The target was the transcription elongation factor GreA/GreB C-terminal domain-containing protein from Alteromonadales.

Target sequence: MILSKEQLLTSLLAEIEKSLEIATRAANDAKDLATHEQSKPETQYDTVGLEASYLAHGQSQRVAELKLALLQWQKLRGVLIDQHKPIEFGSLIQLQNDNGDSSSSISSTNVNNHASWFLLGPAMGGLKLKQNNNLITVITDSSPLGKLLIGKYLDDEITLTLQGKKIDYEIVEIA

Starting minibinder sequence: SDFAEEEARRFKEEASPLLKELRANAGDPEKALKLRKKILQISKDGLEQAKKDGNYVMTGAVLDSLAELPRA

Predicted starting complex, target first:
């Protein structure tokens, strides 16, 4: 395998910690704004206080979710994946596109160096990690691709439909 | 293949014109209020959809747009 899963998980946990610090600061700033706007006399812009309160709520929920994500991914670090069992959380998965459909990329003629790597877990869907010129995308059981992959086996074929377009994949590596 | 980024992009394409229109109409309180309510509505819907899809990138896009709302 050309990737180090341990190094990839280390990078992921570092990104979650960085995101948590940023989100915590944003949540505190939003709370301060919401408190300040609520203490002002009524104005023609009364919704500004409601908007600040909603932003504060959203950032606080993000902080809570990132704290949970950190714990969940830390627990998965110790899980040993058996490539002969069904795909589960913690799996590092390589997919190969069977169709050769170059138009499946959004306005891109990218030379794909044959690596479509995904890290399946409980959180951080869409986060991108890089290792040795490979792009690894985090997916979850709520992601369209993650829903298709959970429970599948090595060498299985899956079909992903996005925006009416079908992309056929073969599962060529599980770690 | 990049579902998470595409979902976030679609949200930004809806929110960005509304934010621009809001800034252009700061001197019209009734129109500004309608635009603020619309932006808040699509942001609430966007956060709910991001949670359903487990889309961390989309969550960030929505909260960034909310943070752009003019305070004055």
């Amino acid at each position: 395998m050309i990737l180090s899963k341990e190094q990839l998980l280390t990078s992921l946990l570092a990104e979650i910690e960085k995101s948590l610090e940023i989100a915590t600061r944003a949540a505190n700033d939003a709370k301060d704004l919401a408190t300040h706007e609520q203490s002002k006399p009524e104005t023609q812009y009364d919704t500004v206080g409601l908007e600040a309160s909603y932003l504060a709520h959203g950032q606080s929920q993000r902080v809570a979710e990132l704290k949970l994500a950190l714990l969940q991914w830390q627990k998965l670090r110790g899980v040993l994946i058996d490539q002969h069992k069904p795909i589960e959380f913690g799996s590092l998965i390589q997919l190969q596109n069977d169709n050769g459909d170059s138009s499946s990329s959004i306005s891109s003629t990218n030379v794909n160096n044959h690596a479509s790597w995904f890290l399946l877990g409980p959180a951080m869907g869409g986060l991108k990690l890089k290792q040795n010129n490979n792009l690894i995308t985090v997916i979850t059981d709520s992601s369209p691709l993650g829903k298709l992959l959970i429970g599948k086996y090595l060498d299985d074929e899956i079909t992903l439909t996005l925006q009416g377009k079908k992309i056929d994949y073969e599962i060529v590596e599980i770690a | 293949s990049d579902f998470a980024e595409e979902e976030a992009r679609r949200f930004k394409e809806e929110a960005s014109p509304l934010l621009k229109e809001l800034r252009a109409n700061a001197g019209d309180p009734e129109k500004a209020l309608k635009l603020r309510k619309k932006i808040l509505q699509i942001s609430k819907d966007g956060l709910e959809q991001a949670k359903k899809d487990g889309n961390y990138v989309m969550t960030g896009a929505v909260l960034d747009s909310l943070a752009e709302l003019p305070r004055a």

All structures and outcomes described here were computed, and none was measured.

In the first step, the starting design served as the template. Given D2W, in binder helix 1, the variant was expected to roughly equal the template in binding. The aspartate's salt bridge to target K128 gave way to packing of the tryptophan against target I167, and binder R71 gained a salt bridge to target E37. These gains may have offset the lost charge pair. D2 was retained.

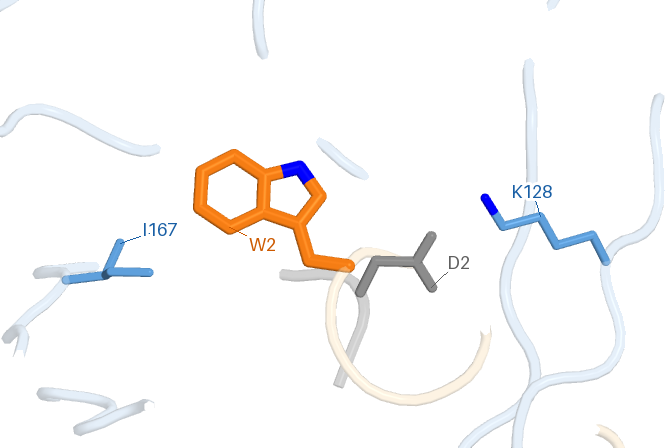
D2W beside target K128 and I167, with the old side chain in gray, the new one in orange and target residues in blue. In every panel, a dashed line is a polar contact in that particular model; a bond that most other predictions lack is treated as absent in the text.

L63F, in helix 3, moved predicted binding essentially nowhere. Phenylalanine lay against target G58, Q59 and R62, as leucine had, suggesting room for a larger nonpolar group. Binder A72 reached target V48, while binder L66 lost contact with target Y54. The template was unchanged.

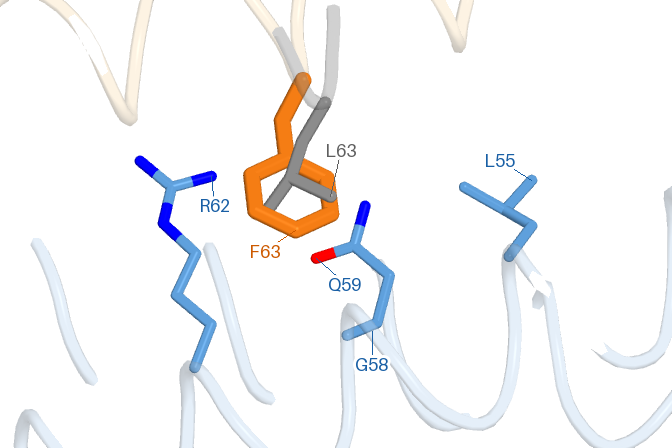
L63F with target L55, G58, Q59 and R62.

Applied to the template, L69F in helix 3 was about neutral for modelled binding. Both side chains rested on target E51, and binder K37 picked up a contact with target T47. The ring found no new partner, and the leucine was kept.

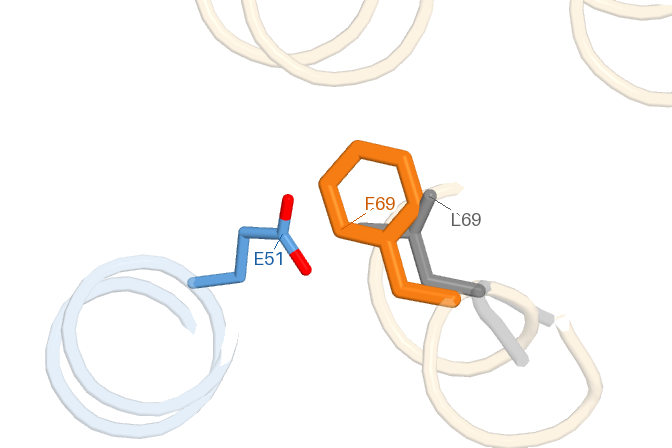
L69F beside target E51.

With D2S, predicted binding worsened. The short, uncharged serine gave up the salt bridge to target K128 and only grazed target T137. Binder P29 gained packing on target Y45, and binder V57 a backbone hydrogen bond with target G125, but these did not compensate. Unlike tryptophan, serine probably offered too little surface to replace the charge pair, and it was discarded.

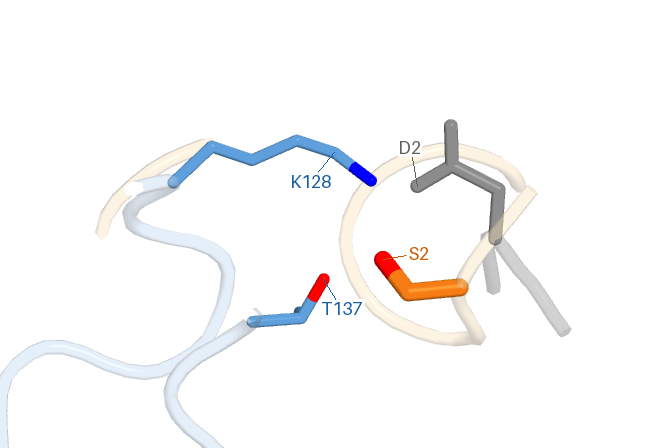
D2S with target K128 and T137.

For K52S in helix 2 together with L69H in helix 3, the model expected binding to fall sharply. Binder K52 had only brushed target S142, whereas binder L69 had packed against target E51. The variant could not be placed on the target with confidence, so its contacts were unknown. A more polar residue at 69 may have been costly, but the two effects could not be separated. Neither substitution was kept.

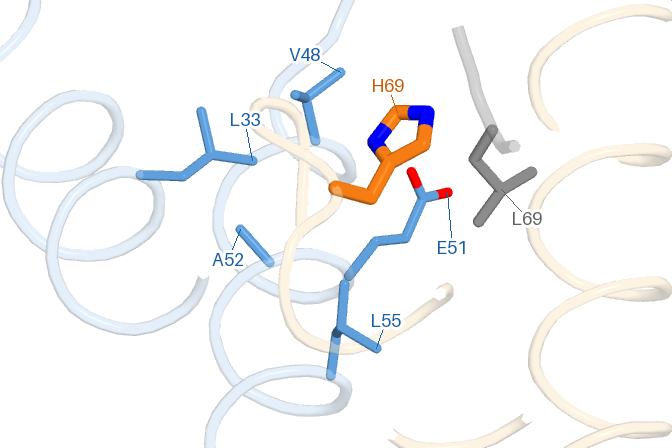
L69H, laid onto the earlier design's pose, with target L33, V48, E51, A52 and L55.

The L63K variant was predicted to be a far worse binder than the template. Of the leucine's partners, target G58, Q59 and R62, lysine retained only R62. It probably suffered both from poorer packing and from bringing a positive charge close to an arginine, whereas the nonpolar phenylalanine had been tolerated. L63 stayed.

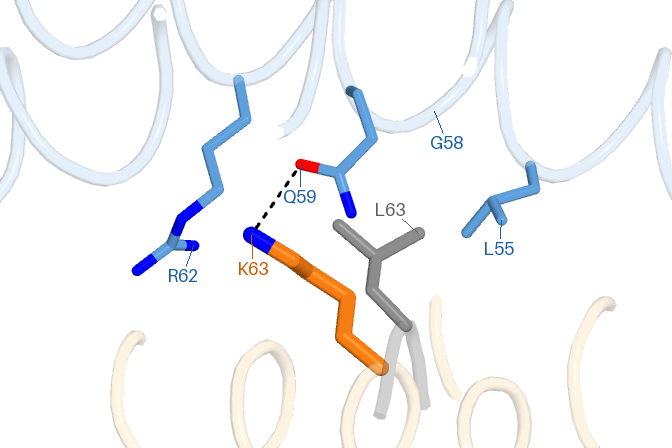
L63K with target L55, G58, Q59 and R62.

Given D53F, in helix 2, the variant was expected to surpass the template in binding. The aspartate had made only glancing contact with target T140, S142 and S143. After the substitution, residue 53 formed backbone hydrogen bonds to target T140 and S142, binder K52 formed one to S142, and binder P29 packed on target Y45. The gain may therefore have reflected how the backbone settled against this target loop more than the ring itself. This variant became the template.

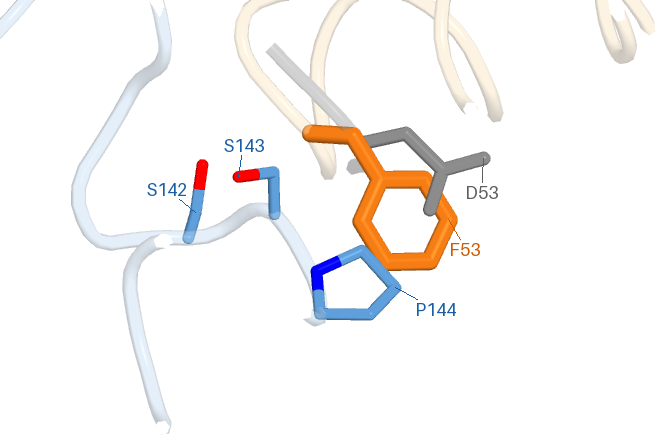
D53F with target S142, S143 and P144.

Together, F3L in helix 1 and L33E in helix 2 left predicted binding about where it was. Binder residue 3 kept its contact with target P144 and added target L162. Binder residue 33 exchanged packing on target Y45 and T47 for a hydrogen bond to T47. The backbone bonds from binder K52 and F53 disappeared, while F53 packed on P144, binder R36 reached target V48, and binder Y56 made a backbone hydrogen bond to target R62. Gains and losses apparently balanced, and the pair was not adopted.

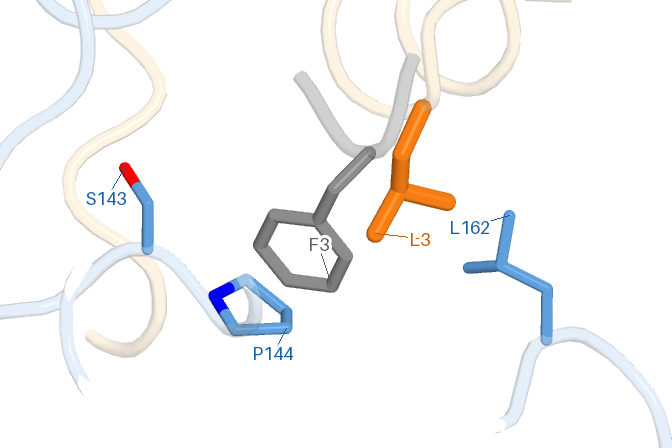
F3L with target S143, P144 and L162.

Applied to the template, G54S, in the loop between helices 2 and 3, had little effect on computed binding. Serine preserved the glycine's backbone hydrogen bond with target G125, packed on target T140 and hydrogen-bonded to target S142. Binder Y56 also engaged target R62, but the backbone bonds from binder K52 and F53 were lost. The serine seemed merely to replace one way of holding the target loop with another, and G54 remained.

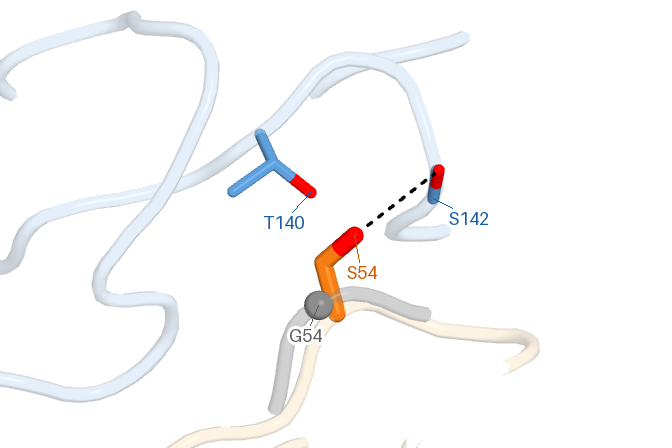
G54S with target T140 and S142.

With A67Y and R71E, both in helix 3, predicted binding worsened greatly. Where alanine had scarcely reached target L55, tyrosine packed against it and hydrogen-bonded to target Q59. At 71, the arginine's packing on target L33 was lost, and glutamate found no stable partner. Binder L47 shifted from target Y54 to G58, among other rearrangements. The bulky tyrosine may have displaced the helices, or glutamate may have suited the nearby acidic target residues poorly, but neither was tested alone. Both were dropped.

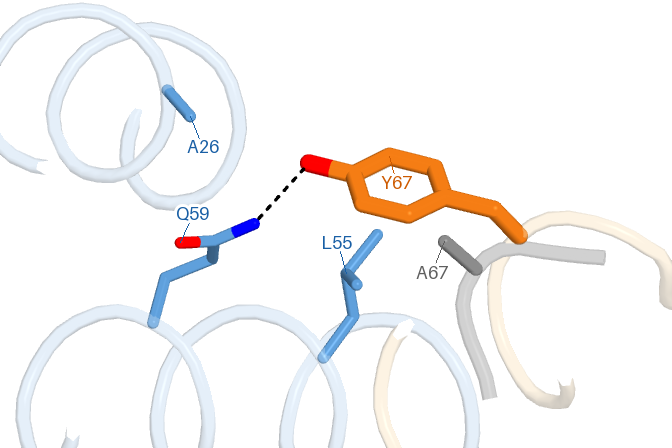
A67Y with target A26, L55 and Q59.

For L40F in helix 2 combined with Y56F in helix 3, the model expected binding to rise. Binder L40 had touched only target E51, whereas phenylalanine spanned target L50, E51 and Y54. At 56, removing the hydroxyl cost the hydrogen bond to target S19, and contact with target L127 was also lost. The ring stayed on target L66 and M124, the backbone bond with target G125 persisted, and packing and a backbone hydrogen bond to target R62 were added. Broader nonpolar contact plausibly explained the gain, although neither substitution could be credited individually. Both entered the template.

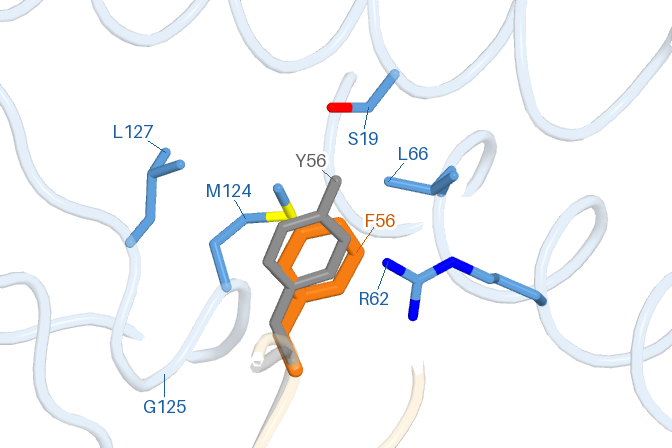
Y56F with target S19, R62, L66, M124, G125 and L127.

The P70V variant, altered in helix 3, was predicted to be a better binder than the template. Proline had contacted only target L33, while valine lay against target L33, E51, A52 and L55. The branched side chain probably filled this largely nonpolar patch more fully, and removing proline may also have eased the helix geometry. Although binder V57 lost its backbone bond with target G125 and binder A67 its packing on L55, the substitution was carried forward.

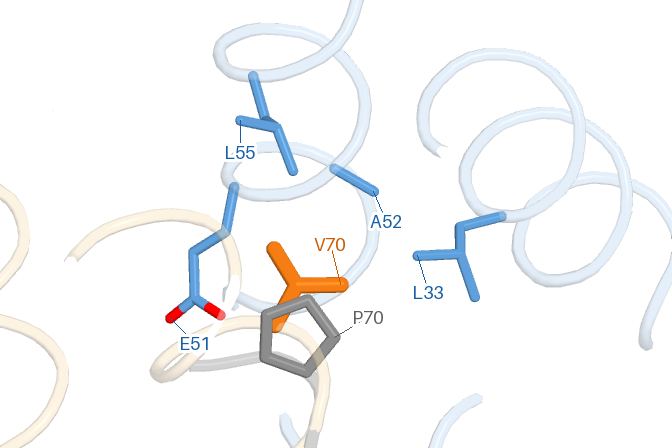
P70V with target L33, E51, A52 and L55.

Given R10E, in helix 1, the variant was expected to bind about as well as the template. Arginine had both hydrogen-bonded to and packed against target Q163, which glutamate hardly reached. That this loss was tolerated, even with a charge reversal, suggested that the contact contributed little. R10 was retained.

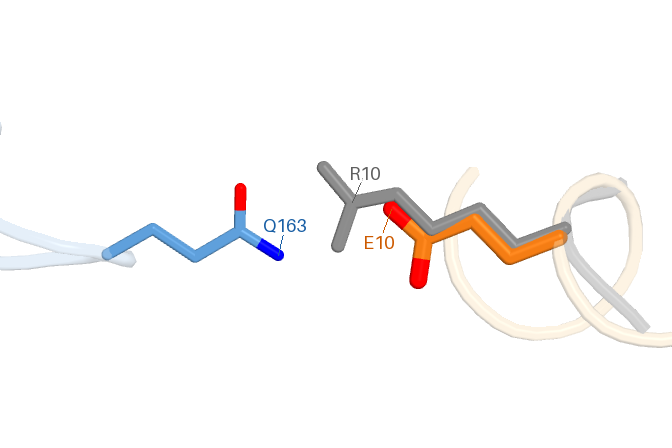
R10E beside target Q163.

L63G pushed predicted binding downward. With no side chain, residue 63 no longer packed on target G58, Q59 and R62, and only skimmed target L55 and Q59. Binder T59 gained a hydrogen bond to R62, while binder F56 lost its backbone bond to the same residue. Glycine probably left a gap and may have loosened the helix, consistent with a preference for a sizeable nonpolar residue here. It was not kept.

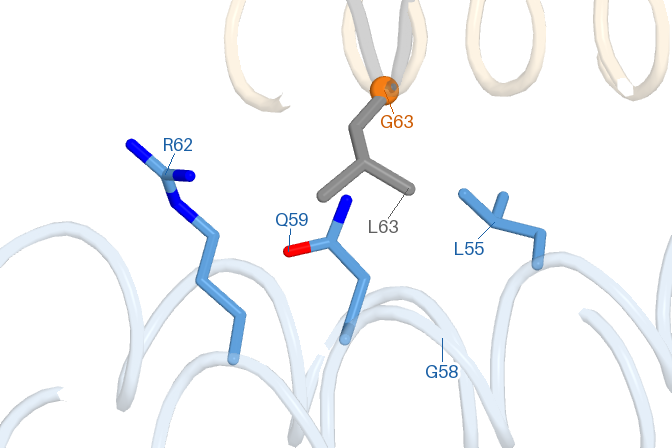
L63G with target L55, G58, Q59 and R62.

Applied to the template, F53D, which restored the starting residue, was roughly neutral for modelled binding. In this background, phenylalanine packed on target P144, and aspartate instead made a backbone-to-backbone hydrogen bond with target S143. The earlier advantage of phenylalanine thus seemed to depend on the rest of the interface. The template kept F53.

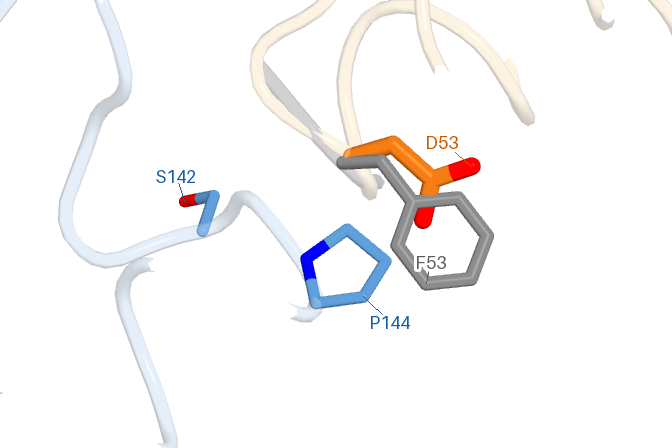
F53D with target S142 and P144.

With R10N, predicted binding held. Like glutamate, the shorter asparagine gave up the hydrogen bond and packing with target Q163 and remained only marginally in contact, again suggesting that this interaction was dispensable. The template was unchanged.

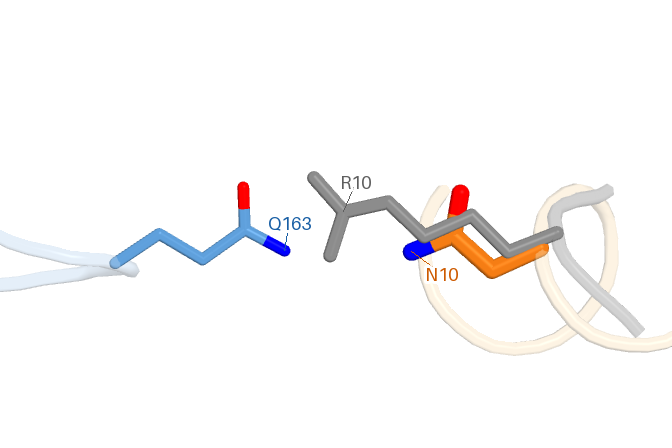
R10N beside target Q163.

The best design overall carried L40F, D53F, Y56F and P70V. It was predicted to bind far better than the starting design, and its interface was modelled with confidence.

Final sequence: SDFAEEEARRFKEEASPLLKELRANAGDPEKALKLRKKIFQISKDGLEQAKKFGNFVMTGAVLDSLAELVRA

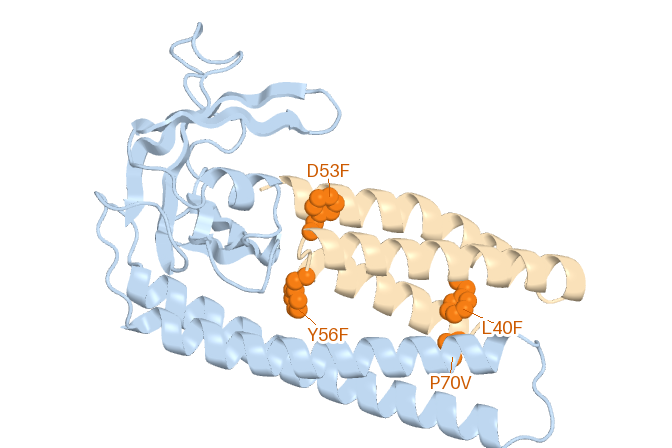
The final complex, with the target in pale blue, the binder in pale orange and side chains that differ from the start as orange spheres.

Overall, the predictions favored nonpolar coverage of the target's helical surface from L50 to L66. The clearest preferences were a large nonpolar residue, leucine or phenylalanine, at binder position 63 against target G58, Q59 and R62, and valine over proline at 70 against target L33, E51, A52 and L55. Phenylalanines at 40 and 56 were favored as a pair, the former on target L50, E51 and Y54 and the latter on target R62, L66 and M124, with a backbone bond to target G125. Binder K44, L47 and L66 also lay against target Y54, and binder R36 formed a salt bridge with target E51, though these positions were never varied.

At binder position 2, the predictions supported either an aspartate paired with target K128 or a tryptophan reaching target I167. Position 69 accepted leucine or phenylalanine, positions 10 and 54 tolerated the polar replacements tried, and phenylalanine at 53 helped only in the earlier background. The predictions argued against lysine or glycine at 63, serine at 2, and the combinations K52S with L69H and A67Y with R71E.